# Minibinder substitutions against a PilZ domain-containing protein

The target is a bacterial PilZ domain-containing protein.

Target sequence: MISLRKSRYRGRVIVGPTHHLLRANRTKSHVGLGEKRRFRRFQAPQNAFALLRGPDGRLGQIIDISRGGLAFRYVGNGGQPKRSFQMDIFLANNGFRLEKVSFRTVSDFEVSKQGLANSVILRRRGVQFDELDQAHVSRLEYFIENYALGAVS

Starting minibinder: MKRYIIEPKEGSKPIEQAIADYMLYLVSLLNKAIEEGNKRSEKLLKGTLEEDAENFGYDLIEI

Every structure and binding effect described here comes from computation, and none from measurement.

## The loop before helix 1 and the face of helix 2

Benchmarked against the starting design, our first incumbent, the p.Glu16Lys mutant ranks lower for predicted binding. The binder's Glu16 sits in the loop before helix 1 and forms a salt bridge with the target's Arg97. Lysine would set a positive charge against that arginine, a plausible cause of the loss. The mutant cannot be placed reliably on the target, however, so its contacts are unknown. Glu16 stays.

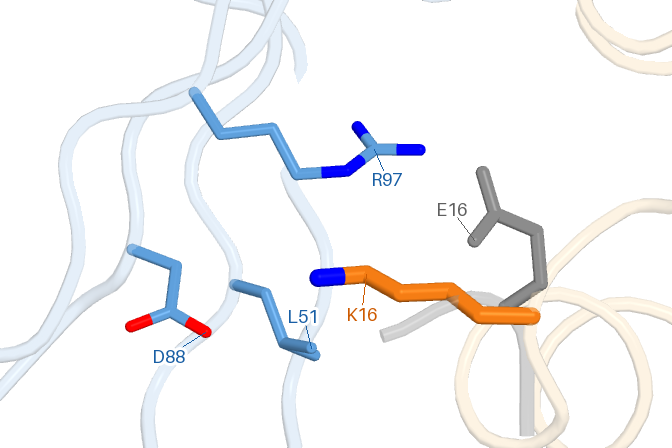
The p.Glu16Lys site near target Leu51, Asp88 and Arg97, with the old side chain gray, the new one orange and target residues blue. Each close-up shows one of several predicted models, with close polar atoms joined by dashes; a bond that most other predictions lack is treated as absent in the text.

If we introduce p.Asp52Tyr, we see much tighter predicted binding. Asp52, on the binder's helix 2, only grazes the target's Phe49. Tyrosine rests against both Phe49 and Leu59 and hydrogen-bonds to the Leu59 backbone, while the binder's Glu51 gains a hydrogen bond to the target's Gln61. A ring that covers these nonpolar side chains probably suits the site far better than a small charged group that needs water. This mutant becomes the incumbent.

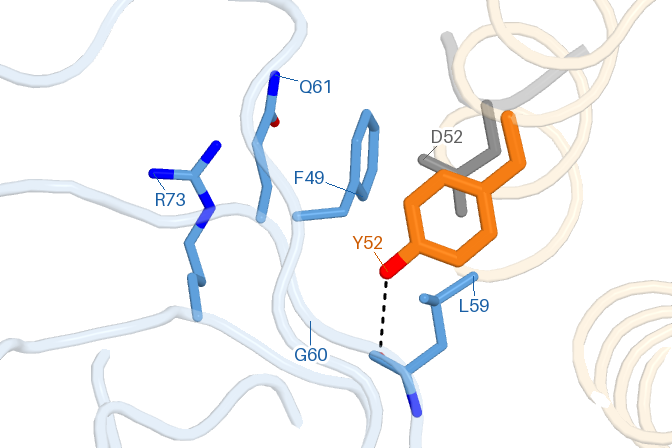
The p.Asp52Tyr site with target Phe49, Leu59 and Gln61.

If p.Glu36Lys and p.Tyr52Asp are engineered into this binder together, the target is expected to find it a far looser partner. Glu36, on the binder's helix 1, has no lasting contact to lose, whereas removing Tyr52 gives up the ring and its hydrogen bond. No reliable bound arrangement emerges. The previous mutant suggests that the return to aspartate is enough to explain this, and the lysine's share is unknown. Neither is kept.

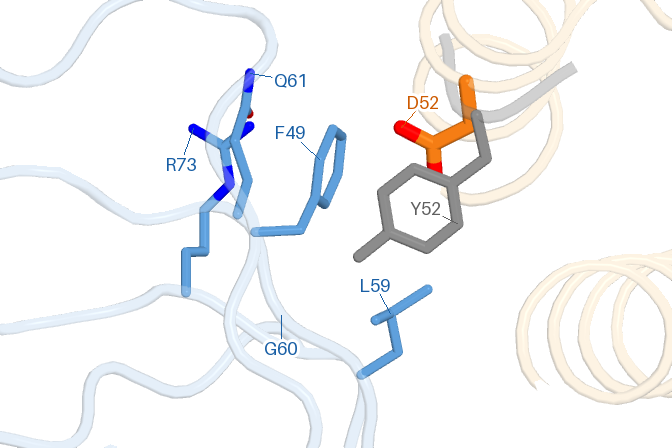
The p.Tyr52Asp site with target Phe49, Leu59 and Gln61.

## Side chains along the two helices

Set p.Tyr22Glu against the incumbent, and the prediction is stronger binding. On the binder's helix 1, Tyr22 lies against the target's Arg58 and Leu59 and hydrogen-bonds to the backbone of Val75. Glutamate gives up that bond, keeps the Leu59 contact and forms a salt bridge with Arg58. The binder's Glu51 and Asn55 also settle against the target's Gln61 and Asn47, respectively. The charges are complementary, but the gain may instead come from a slimmer, flexible side chain letting the helices seat better. Glu22 is carried forward.

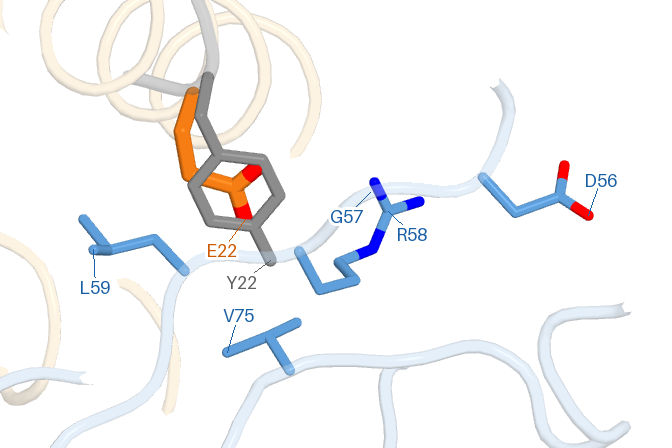
The p.Tyr22Glu site with target Arg58, Leu59 and Val75.

The p.Glu36Asn mutant probably binds about as strongly as the incumbent. Neither side chain makes sustained contact with the target from this helix 1 position, so removing the charge seems to matter little. The binder's Arg40 picks up a contact with the target's Gln114, without evident benefit. We keep Glu36.

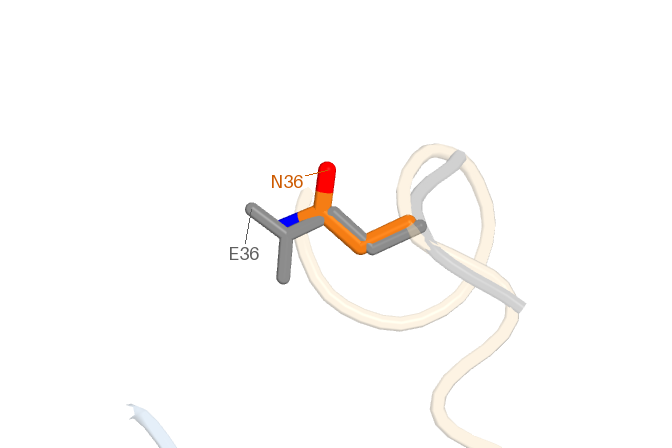
The p.Glu36Asn site, with no target residue near enough to draw.

Compared with the incumbent, the p.Leu44Ile mutant ranks higher for predicted binding. Leu44, on the binder's helix 2, leans on the target's Leu122, while isoleucine only brushes Val120 and Leu122. The binder's Glu10 also loses its contact with the target's Pro55. Both side chains suit a nonpolar patch, and these contacts do not explain the improvement. Ile44 joins the incumbent.

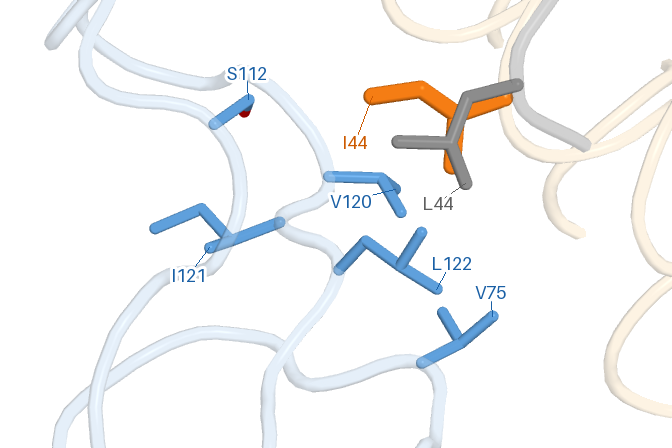
The p.Leu44Ile site with target Val120, Ile121 and Leu122.

With p.Phe56Tyr, we see much looser binding in the model. Phe56, on the binder's helix 2, nestles among the target's Phe49, Leu59, Phe90 and Ala92. Tyrosine reaches the same residues, but the binder moves. Its Ala18 leaves the target's Leu51, its Glu51 and Asn55 lose hydrogen bonds to Gln61 and Asn93, and its Glu16 approaches the similarly charged Asp88 and Glu99. A new hydrogen bond from binder Tyr25 to target Asn77 does not compensate. The nonpolar pocket probably has no good place for a hydroxyl group, and Phe56 stays.

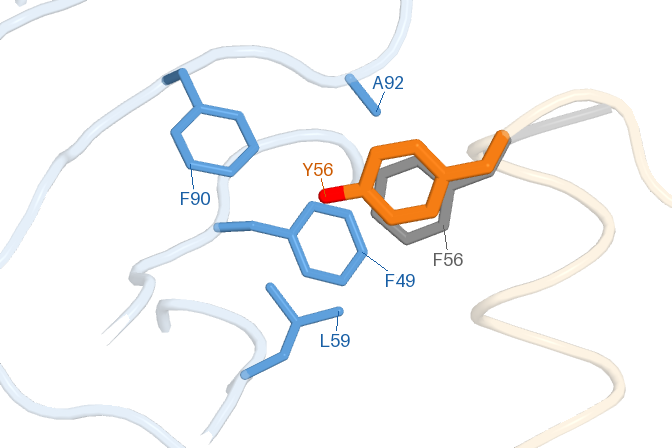
The p.Phe56Tyr site with target Phe49, Leu59, Phe90 and Ala92.

If p.Val27Lys is built into the binder, the target should find it an essentially unchanged partner, by prediction. In the incumbent, Val27 on helix 1 has no persistent target contact. The longer lysine reaches the target's Ile2, Ser3 and Leu4. Chain ends are often mobile, which may be why touching this one earns nothing. Val27 remains.

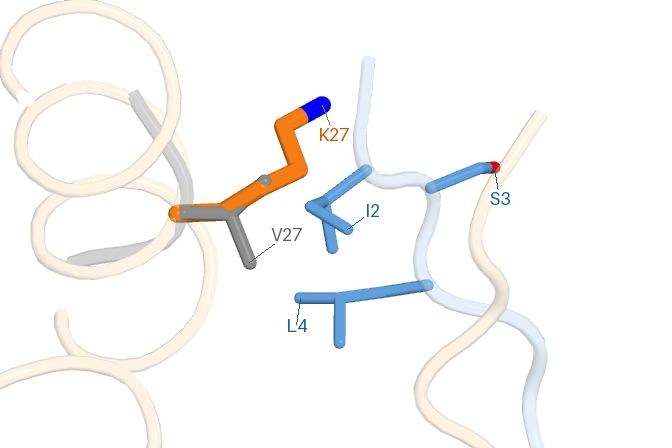
The p.Val27Lys site with target Ile2, Ser3 and Leu4.

For p.Tyr52Gly versus the incumbent, computed binding is far weaker. Glycine keeps none of the tyrosine's contacts with the target's Phe49 and Leu59. Nearby, binder Glu51 no longer rests against target Gln61, nor binder Asn55 against target Ala92. Since glycine and aspartate both fare poorly, the tyrosine appears to contribute in its own right, beyond removing a charge. Glycine may also weaken the helix. Tyr52 is retained.

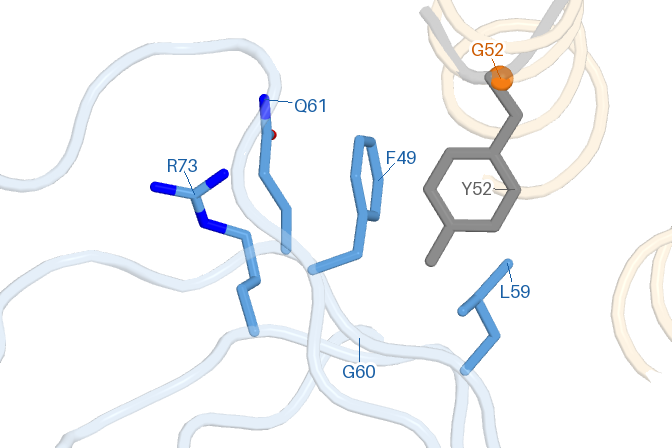
The p.Tyr52Gly site with target Phe49, Leu59 and Gln61.

## The loop, strand 2 and the contact with target Arg58

The mutant combining p.Ile15Met and p.Leu60Lys is expected to bind less strongly. Ile15, in the binder's loop, lies against the target's Asp88, Phe90 and Arg97. Methionine holds none of these contacts, and the binder sits differently. Position 60, on strand 2, engages the target with neither side chain. Losing the isoleucine's fit is a reasonable explanation, but the lysine could also disturb the binder's own fold, and we cannot separate the two. Both are dropped.

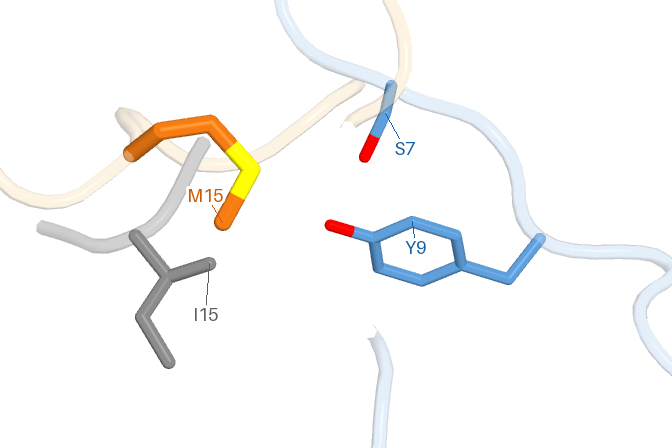
The p.Ile15Met site near target Ser7 and Tyr9, with the old binder superimposed on the new pose.

Benchmarked against the incumbent, the p.Ile61Val mutant ranks about equally for predicted binding. Ile61, on the binder's strand 2, has no regular target partner. Valine makes a backbone-to-backbone hydrogen bond with the target's Ser3 and touches Arg5. Binder Leu24 also meets target Leu4, and binder Glu54 forms a salt bridge with target Arg12. Again, extra contacts near the target's N terminus bring no evident reward. Ile61 stays.

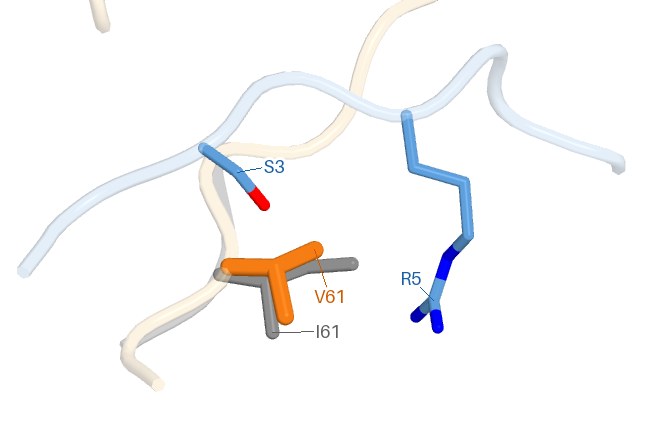
The p.Ile61Val site with target Ser3 and Arg5.

If we introduce p.Glu22Lys, predicted binding holds roughly steady. Lysine loses the salt bridge to the target's Arg58 but still lies against Leu59. The binder repositions, gaining a hydrogen bond from its Tyr25 to the target's Asn77 while its Ala18 and Asn55 leave Leu51 and Ala92. The salt bridge therefore seems dispensable. Glutamate and lysine share a flexible stem that can touch Leu59 without a bulky ring, and this may matter more than charge. The incumbent keeps Glu22.

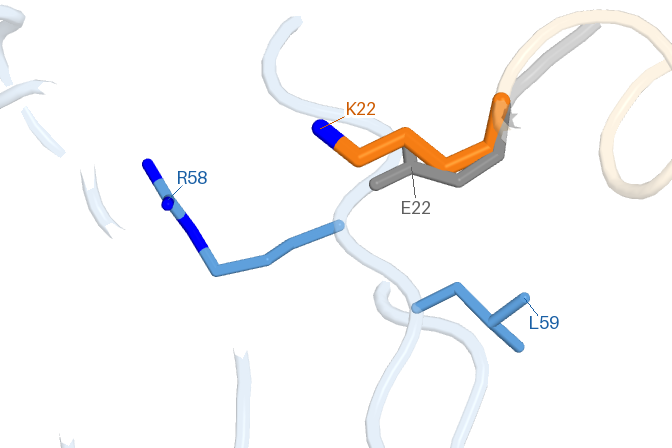
The p.Glu22Lys site with target Arg58 and Leu59.

If p.Lys13Asn is engineered into the loop, the target is predicted to find the binder a looser partner. The binder's Lys13 makes a hydrogen bond through its backbone to the target's Arg53. Asparagine loses it and only skims Arg97, and the salt bridge between binder Glu16 and target Arg97 disappears. Binder Arg40 gains a hydrogen bond to the backbone of target Lys113, apparently too little in return. The substitution may reshape the loop that presents Glu16. Lys13 stays.

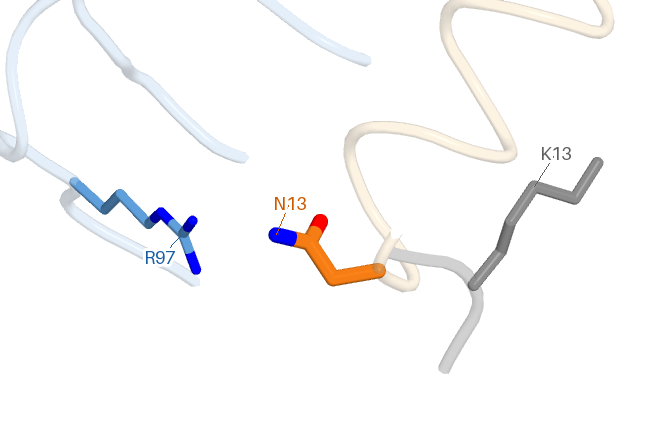
The p.Lys13Asn site near target Arg97, with the old binder overlaid on the new pose.

## The helical face over the target's strands

Weigh p.Ala20Leu together with p.Glu51Arg against the incumbent, and modelled binding is stronger. Position 20, on the binder's helix 1, makes no steady contact before or after. On helix 2, arginine hydrogen-bonds to the target's Gln61 as glutamate does, though without the accompanying packing, and the binder adjusts its position. Leucine might firm up the fold, or arginine might seat the helix better, but the contacts do not settle it. Both enter the incumbent, with neither credited alone.

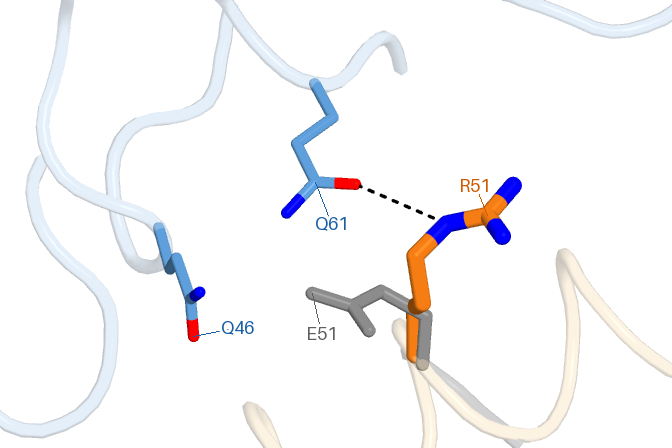
The p.Glu51Arg site with target Gln46 and Gln61.

The mutant carrying p.Leu45Phe and p.Phe56Thr probably binds far less strongly. Both sites are on the binder's helix 2. Phenylalanine at 45 keeps leucine's contact with the target's Val120, but threonine at 56 touches only Phe49, abandoning Leu59, Phe90 and Ala92. The binder is displaced: its Ala18 leaves the target's Leu51, and its Asn38 and Ser41 lose hydrogen bonds to Ser119 and the Val120 backbone. An underfilled pocket is a likely cause, although the larger residue at 45 may contribute. Neither is adopted.

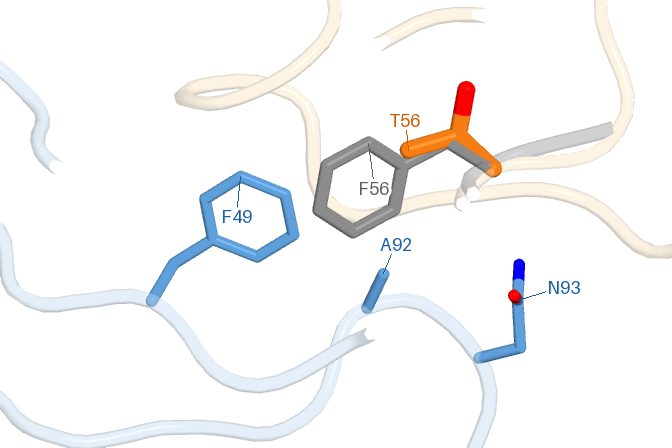
The p.Phe56Thr site with target Phe49, Ala92 and Asn93, with the old binder superimposed on the new pose.

Benchmarked against the present incumbent, p.Phe56Tyr ranks far lower for predicted binding. This time tyrosine retains the target's Phe49 and Ala92 but loses Leu59 and Phe90. Binder Ala18 and Asn55 part from target Leu51 and Ala92, while binder Glu22 draws against target Arg58. The same penalty in two backgrounds supports the inference that this pocket wants a purely nonpolar ring. Phe56 stays.

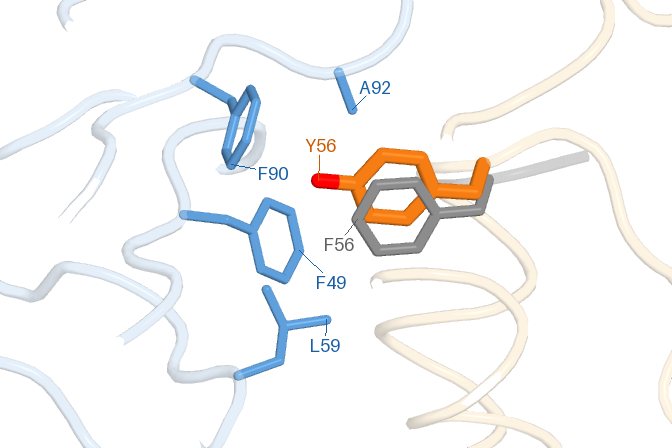
The p.Phe56Tyr site in this background, with target Phe49, Leu59, Phe90 and Ala92.

If we introduce p.Thr48Tyr and p.Asn55Phe into helix 2, we see much looser predicted binding. The binder's Thr48 touches the target's Val75; tyrosine adds Arg73 and Leu122, with a hydrogen bond to the Arg73 backbone. Phenylalanine at 55 keeps the target's Asn47 and Phe49 and adds Gln46, but loses Ala92 and the backbone hydrogen bond to Asn93. Binder Glu16 also ends up near the negatively charged target Asp88. The rings may be too bulky for the helix to lie properly, though either could be responsible. The incumbent stands.

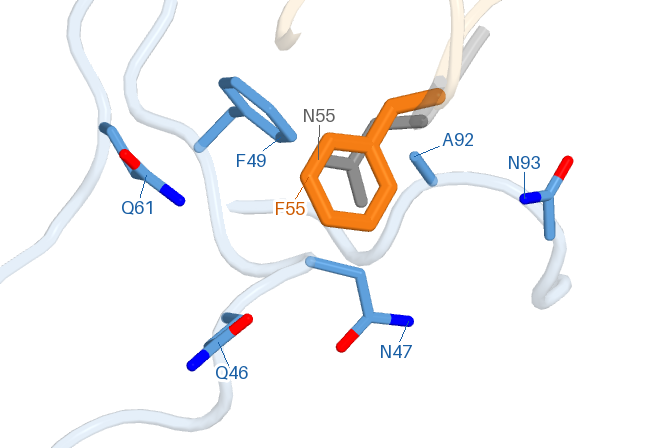
The p.Asn55Phe site with target Gln46, Asn47, Phe49, Ala92 and Asn93.

With p.Glu22Asp and p.Tyr52Val engineered in, the binder is expected to be a far looser partner for the target. The incumbent's Glu22 contacts the target's Arg58 and Leu59, and its Tyr52 covers Phe49 and Leu59. Both replacements are shorter, and the mutant has no dependable modelled placement. Losing the ring fits the other results at 52, but aspartate at 22 is untested alone and may share the blame. Both are discarded.

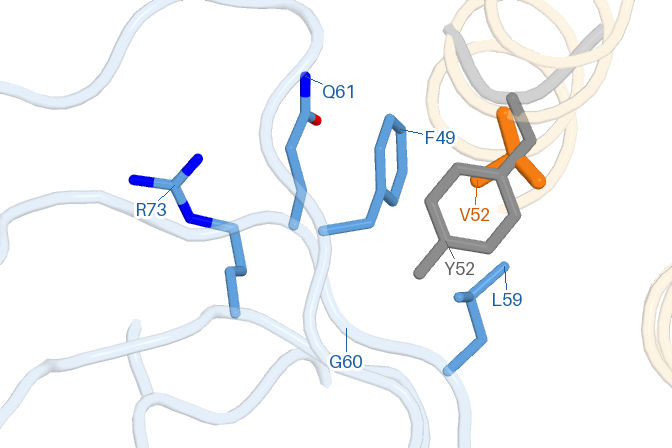
The p.Tyr52Val site with target Phe49, Leu59 and Gln61, with the mutant overlaid on the earlier design's pose.

For p.Tyr25Ile versus the incumbent, predicted binding is roughly equivalent. Tyr25, on the binder's helix 1, rests against the target's Arg58, whereas isoleucine makes no lasting contact. Aromatic rings often pair well with arginine, but this pairing seems to add little. Tyr25 remains.

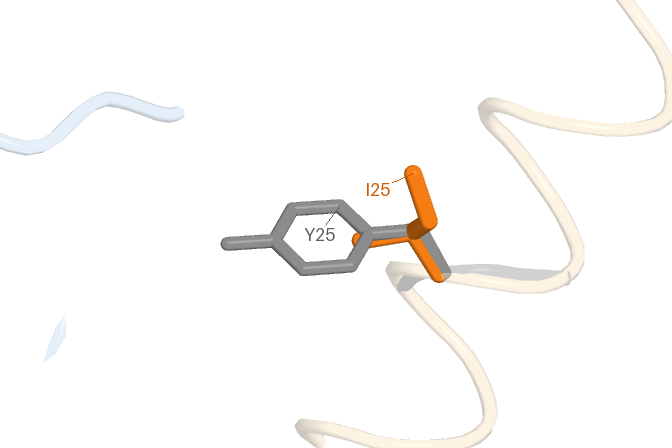
The p.Tyr25Ile site, with the old binder superimposed on the new pose and no target residue near enough to draw.

## The interface as a whole

The best design carries p.Ala20Leu, p.Tyr22Glu, p.Leu44Ile, p.Glu51Arg and p.Asp52Tyr. It ranks far above the starting design for predicted binding, and its interface is modelled with confidence.

Final minibinder: MKRYIIEPKEGSKPIEQAILDEMLYLVSLLNKAIEEGNKRSEKILKGTLERYAENFGYDLIEI

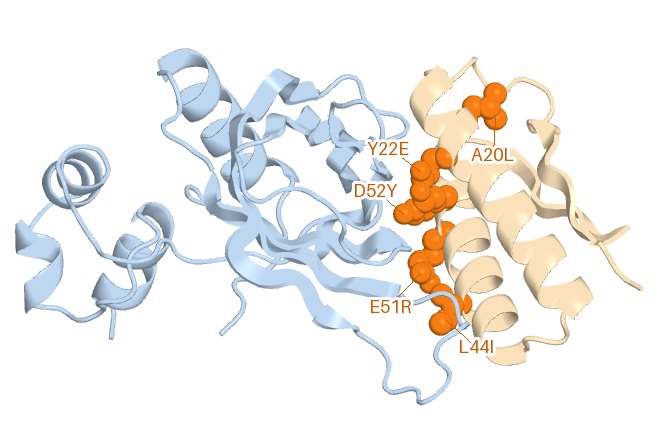
The final complex, with the target pale blue, the binder pale orange and side chains that differ from the start as orange spheres.

Above all, the predictions favor two aromatic side chains on the binder's helix 2. Tyr52 covers the target's Phe49 and Leu59 and hydrogen-bonds to the backbone, while Phe56 fills the pocket formed by Phe49, Leu59, Phe90 and Ala92. Small residues at 52 and an added hydroxyl at 56 are the clearest things to avoid.

Around these anchors, the predictions favor an acidic binder residue at 16 facing the target's Arg97, with Lys13 retained nearby. They prefer a flexible side chain of either charge to tyrosine at 22, beside the target's Leu59, and isoleucine to leucine at 44, by the target's Val120 and Leu122. In the final model, the binder's Ala18, Ile19, Leu26 and Leu45 add nonpolar contacts, and its Asn38, Arg40 and Ser41 hydrogen-bond to the target's loop from Ser112 to Val120.

The binder's Leu20 and Arg51 are supported only as a pair, and the case for keeping Ile15 and avoiding rings at 48 and 55 likewise rests on double mutants. The substitutions tried alone at binder positions 25, 27, 36 and 61 make little predicted difference, even when they add contacts near the target's N terminus.